A protein surface that sets exposed hydrophobic groups among charged side chains poses a double problem: a binder must cover the greasy parts while giving any charge or backbone group it buries a partner to replace water. Here that surface belongs to a heavy-metal-associated domain-containing protein from Promicromonospora, and the binder is an antibody Fv. The structures and binding effects that follow may be plausible, but all are computed and none measured.

Target: MRTTELYVNTGTCEHCRRALFTELSAVPGVWRVRIDATSGLVTFRTLSPVDRTRVETAVTDAGFEVRAWR

Starting Fv: VH: EVQLVESGGGLVQPGGSLRLSCAASGFTFSDYYMHWVRQAPGKGLEWVGAIGVGRGRTNYADSVKGRFTISADTSKNTAYLQMNSLRAEDTAVYYCARTDYEIDSRFFAYWGQGTLVTVSS VL: DIQMTQSPSSLSASVGDRVTITCRASQVIDMALAWYQQKPGKAPKLLIYAADELQSGVPSRFSGSGSGTDFTLTISSLQPEDFATYYCQQATGDSLTFGQGTKVEIK

Numbering runs sequentially along each chain. Antibody residues carry VH or VL, and unprefixed residues are the target's. Initially, VH lies against the helix bearing R18, F21, T22 and S25, while VL gathers around W31 in a nearby loop. Each candidate is built on and compared with the best so far, the working design.

The first candidate, VH R106E + VL A32S, gives a large predicted loss. Beforehand, VH R106 in CDR-H3 hydrogen-bonds to the S25 backbone, and VL A32 in CDR-L1 rests against W31. Glutamate cannot donate that bond, and serine puts a hydroxyl beside the ring. Either could be costly, but the candidate has no reliable pose to inspect.

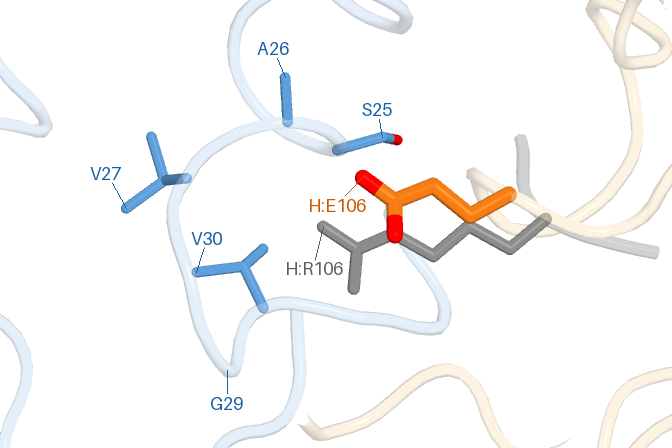
VH R106E near S25, A26 and G29, with the old side chain gray, the new one orange and target residues blue. Here and below, any dashes link polar atoms that lie close in one sampled model; the text counts only contacts that most of the models share.

VH R55I + VL D30L ranks lower. The original residues both form salt bridges, VH R55 in CDR-H2 with D61 and VL D30 in CDR-L1 with R45. Hydrophobic replacements can form neither, a possible explanation, though the new binding geometry is uncertain.

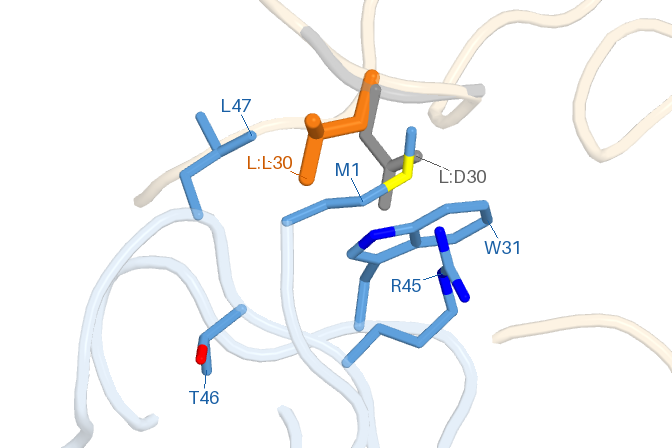
VL D30L, laid onto the earlier design's pose, near M1, W31 and R45.

With VH Y32H + VH Y33N, predicted binding is essentially unchanged. In CDR-H1, VH Y32 only grazes R18 and T22, and histidine makes no lasting contact. VH Y33 covers T22 and A26, whereas asparagine just brushes T22. That aromatic packing seems dispensable here, and the starting design stays.

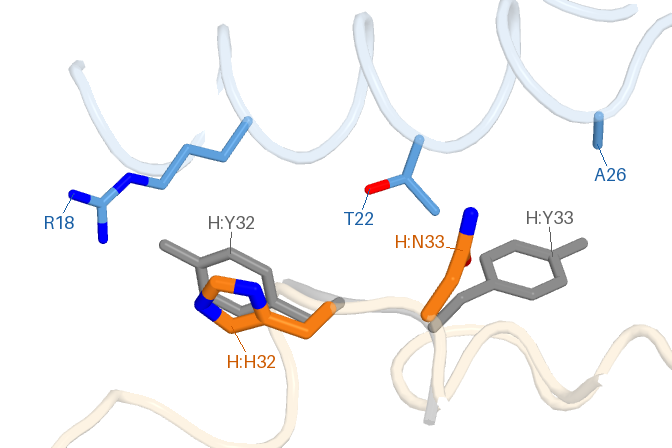
VH Y32H + VH Y33N beside R18, T22 and A26.

VL D94Y is predicted to be harmless, without helping. This CDR-L3 position trades a glancing contact with P28 for one with A26. A larger side chain presumably earns little unless it settles against something.

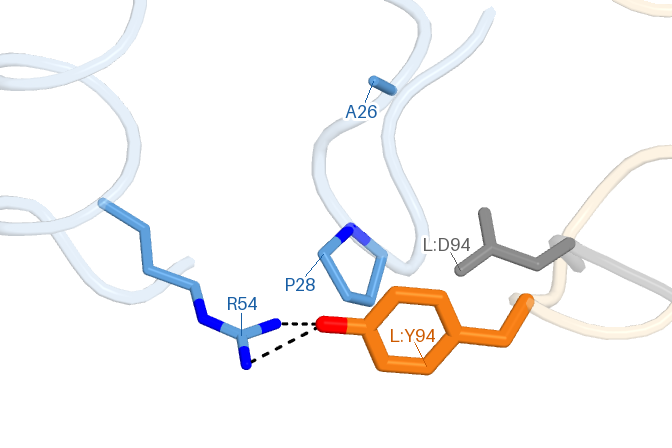
VL D94Y with A26, P28 and R54.

Predicted binding is improved by VH Y101L + VL D94E. In CDR-H3, leucine packs against R18 and F21 as tyrosine did. Glutamate, one methylene longer than aspartate, now lies against P28 and forms a salt bridge with R54, while VH F107 loses contact with W31. The added reach is an attractive explanation, although neither change is tested alone. Both enter the working design.

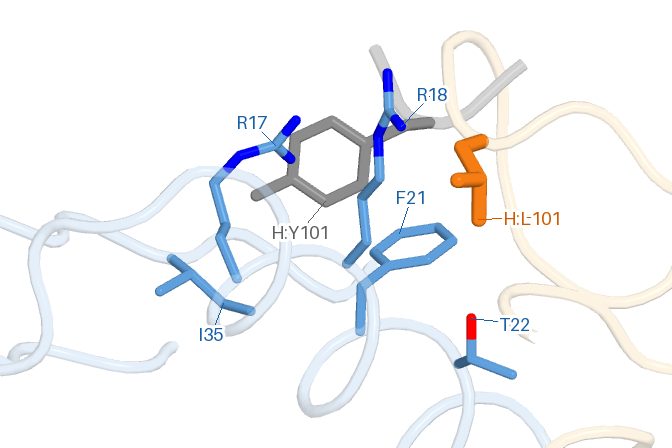
VH Y101L near R18, F21 and T22.

VH L101F + VL V28L ranks about level with the working design. Phenylalanine keeps the contacts with R18 and F21, and VL position 28 in CDR-L1 still only skims L47. VH position 101 appears to accept either aliphatic or aromatic packing.

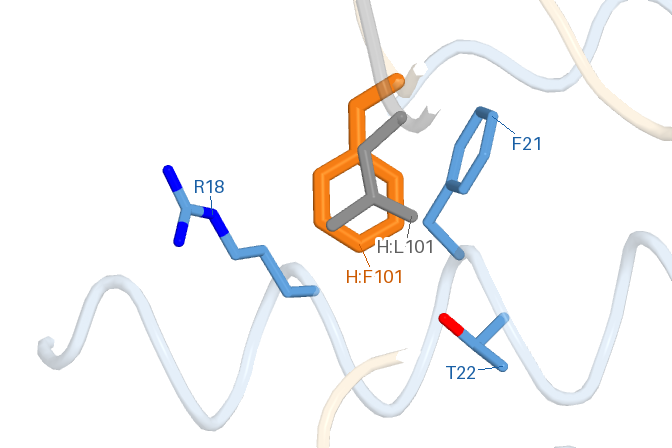
VH L101F with R18, F21 and T22.

VL I29Y + VL A32V ranks far lower. In the working design, VL I29 scarcely reaches L47 and VL A32 sits against W31. Both replacements add bulk to CDR-L1 and might crowd it, but without a dependable pose this remains conjecture.

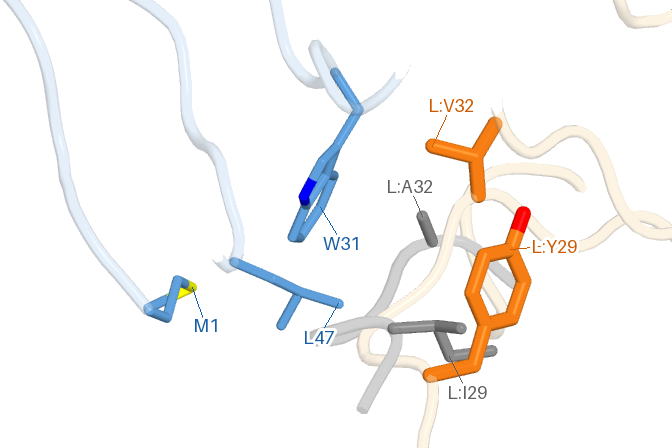
VL I29Y + VL A32V near M1, W31 and L47.

For VH D104E + VL I29K, predicted binding is sharply reduced. In CDR-H3, VH D104 packs against R32 and hydrogen-bonds to its backbone; glutamate keeps both contacts and adds a bond to the V33 backbone. The lysine remains marginal to L47. However, VL D30 loses its hydrogen bond to W31 and VL M31 its packing there, so disturbance around the tryptophan may outweigh the extra bond.

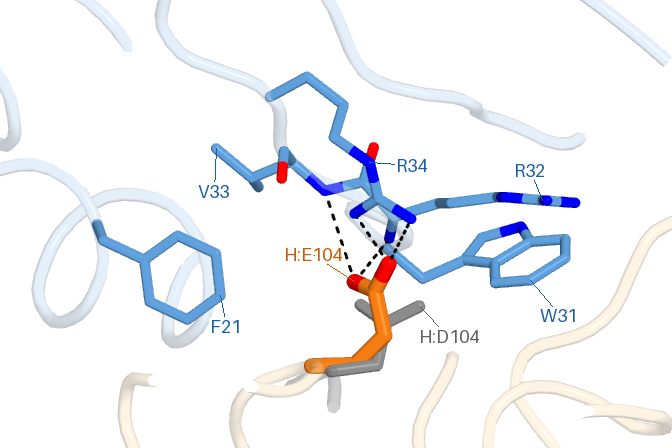
VH D104E beside W31, R32 and V33.

VH D104W + VH S105Y is predicted to be harmful. The new tryptophan gives up R32 to lie against W31, and tyrosine covers S25 and A26 where serine made only light contacts. VH R55 gains contact with A62, but VH L101 leaves R18 and the VL D30 hydrogen bond to W31 disappears. Two large rings may displace more than they contribute.

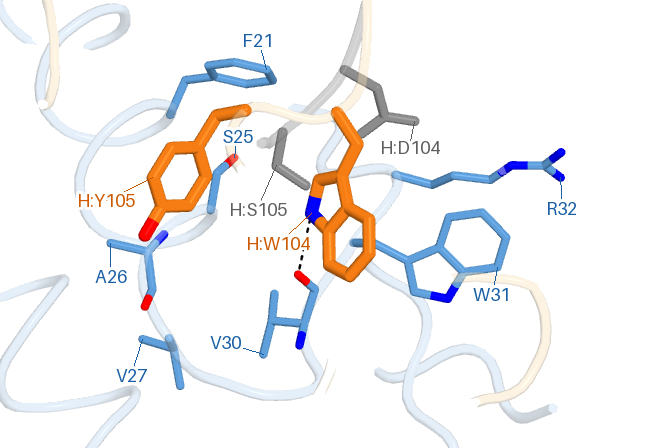
VH D104W + VH S105Y near S25, A26, W31 and R32.

On its own, VL D30L brings a predicted loss. Aspartate packs against M1 and W31, hydrogen-bonds to W31 and pairs with R45. Leucine touches W31, T46 and L47 but offers neither polar interaction. VL V28 also gains L47, while VL A32 loses W31. Hydrophobic contact seems a poor substitute for this carboxylate, which may also explain the earlier loss with VH R55I + VL D30L.

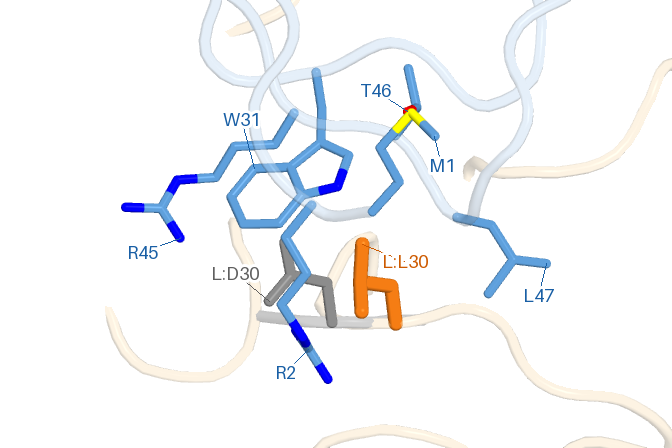
VL D30L with M1, W31, R45 and L47.

VH R55S leaves predicted binding about where it was. By now the arginine merely packs against D61, without its initial salt bridge. Serine instead hydrogen-bonds to E23, and VH Y33 gains packing on that residue. The exchange looks even, and the working design keeps arginine.

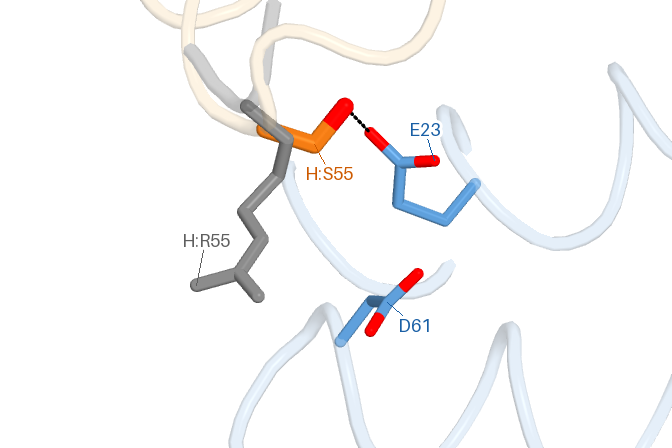
VH R55S with E23 and D61.

VH D104S is predicted to be helpful. The position releases R32 and hydrogen-bonds to the S25 backbone instead. Its neighbor VH S105 gains hydrogen bonds to T22 and S25, and VH Y33 reaches E23, although VH L101 loses F21. A small, neutral hydroxyl probably lets CDR-H3 settle against the helix. This change is carried forward.

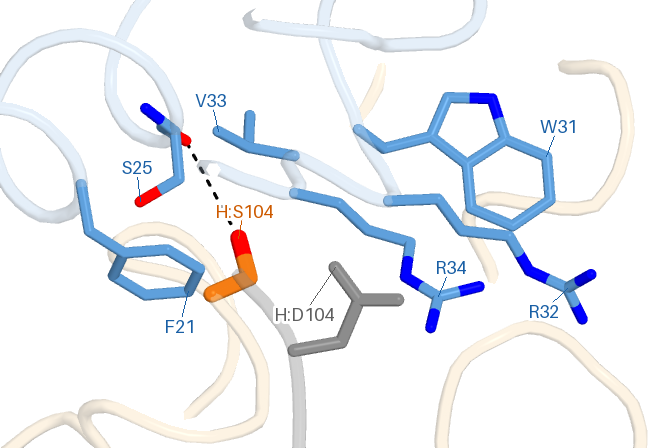
VH D104S near F21, S25 and R32.

A large predicted loss follows VH D31P + VH R106K. In CDR-H1, VH D31 pairs with R18 and hydrogen-bonds to H15 and T22. VH R106 now lies along S25, A26 and P28, bonding to the A26 backbone. Proline removes a charge and constrains the loop, while lysine keeps its charge but lacks arginine's broad hydrogen-bonding group. No trustworthy pose emerges to apportion the damage.

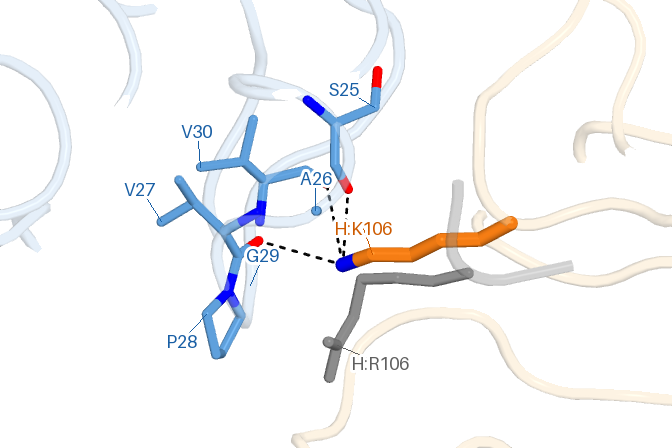
VH R106K near S25, A26 and P28.

VL M31E + VL T92L ranks higher. In CDR-L1, glutamate preserves methionine's packing on W31 while adding a hydrogen bond to it and a salt bridge with R32. In CDR-L3, leucine retains threonine's backbone hydrogen bond with G29 and adds packing on M1, G29 and L47. VH F107 regains W31, and VH E102 takes over R18 as VH D31 lets go of it and H15. Both changes look chemically well matched, so they share the credit and join the working design.

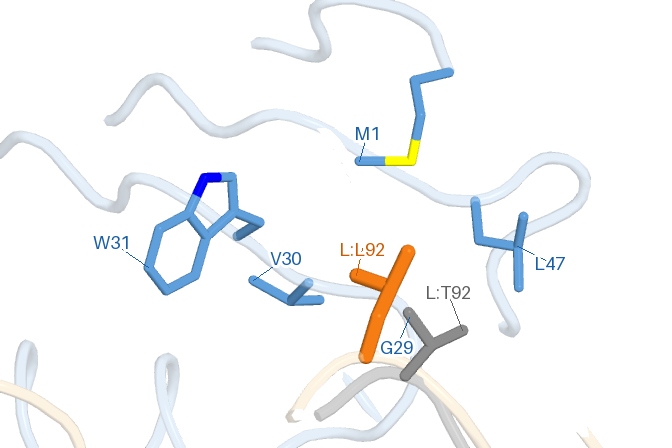
VL T92L with M1, G29, W31 and L47.

With VH R106L + VL L92V, predicted binding is greatly reduced. Leucine only brushes S25, forfeiting arginine's hydrogen bond to A26 and its packing on A26 and P28. Valine keeps the G29 backbone bond and L47 contact and touches W31, but no longer packs against M1 or G29. VH S105 also loses its bonds to S25, while R18 switches back from VH E102 to VH D31. A loosened hold on the helix end is a plausible cause, though the changes are not separated.

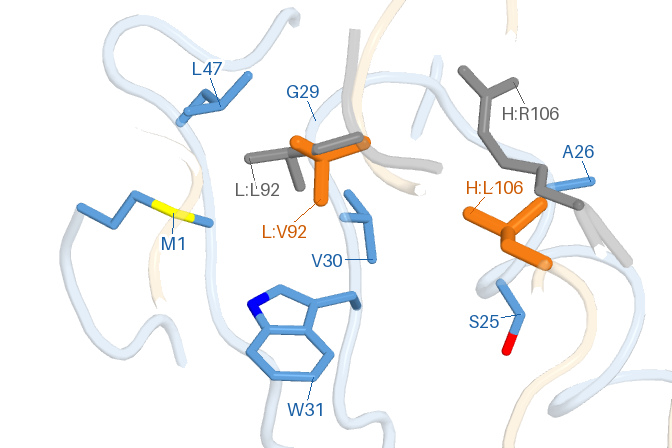
VH R106L + VL L92V near M1, S25, A26, G29 and L47.

The best design overall therefore carries VH Y101L + VH D104S + VL M31E + VL T92L + VL D94E. It ranks far higher than the start, and its interface is modelled with confidence.

Final Fv: VH: EVQLVESGGGLVQPGGSLRLSCAASGFTFSDYYMHWVRQAPGKGLEWVGAIGVGRGRTNYADSVKGRFTISADTSKNTAYLQMNSLRAEDTAVYYCARTDLEISSRFFAYWGQGTLVTVSS VL: DIQMTQSPSSLSASVGDRVTITCRASQVIDEALAWYQQKPGKAPKLLIYAADELQSGVPSRFSGSGSGTDFTLTISSLQPEDFATYYCQQALGESLTFGQGTKVEIK

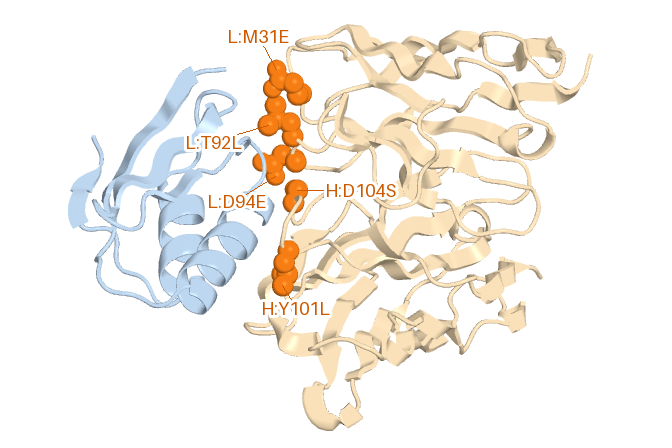
The final complex, with the target pale blue, the binder pale orange and side chains that differ from the start as orange spheres.

For this target, the predictions favor close packing around W31, bordered by acids that reach the target's arginines. VL A32, VL A50 and VH F107 supply the packing, while VL D30, VL E31, VL E94 and VH E102 meet R45, R32, R54 and R18, respectively. Leucine at VL 92 covers M1 and L47. Along the helix, they favor small hydroxyl side chains at VH 104 and VH 105, with arginine at VH 106 engaging A26 and P28. VH Y33 and VH R55 appear more tolerant, and VH R57, which pairs with D61, is untested.

The single changes give the firmest predicted lessons: keep the acid at VL 30 and prefer serine to aspartate at VH 104. The predictions also discourage replacing VH R106, VL I29 or VL A32, or adding bulk at VH 104 and VH 105, although those warnings all rest on paired changes.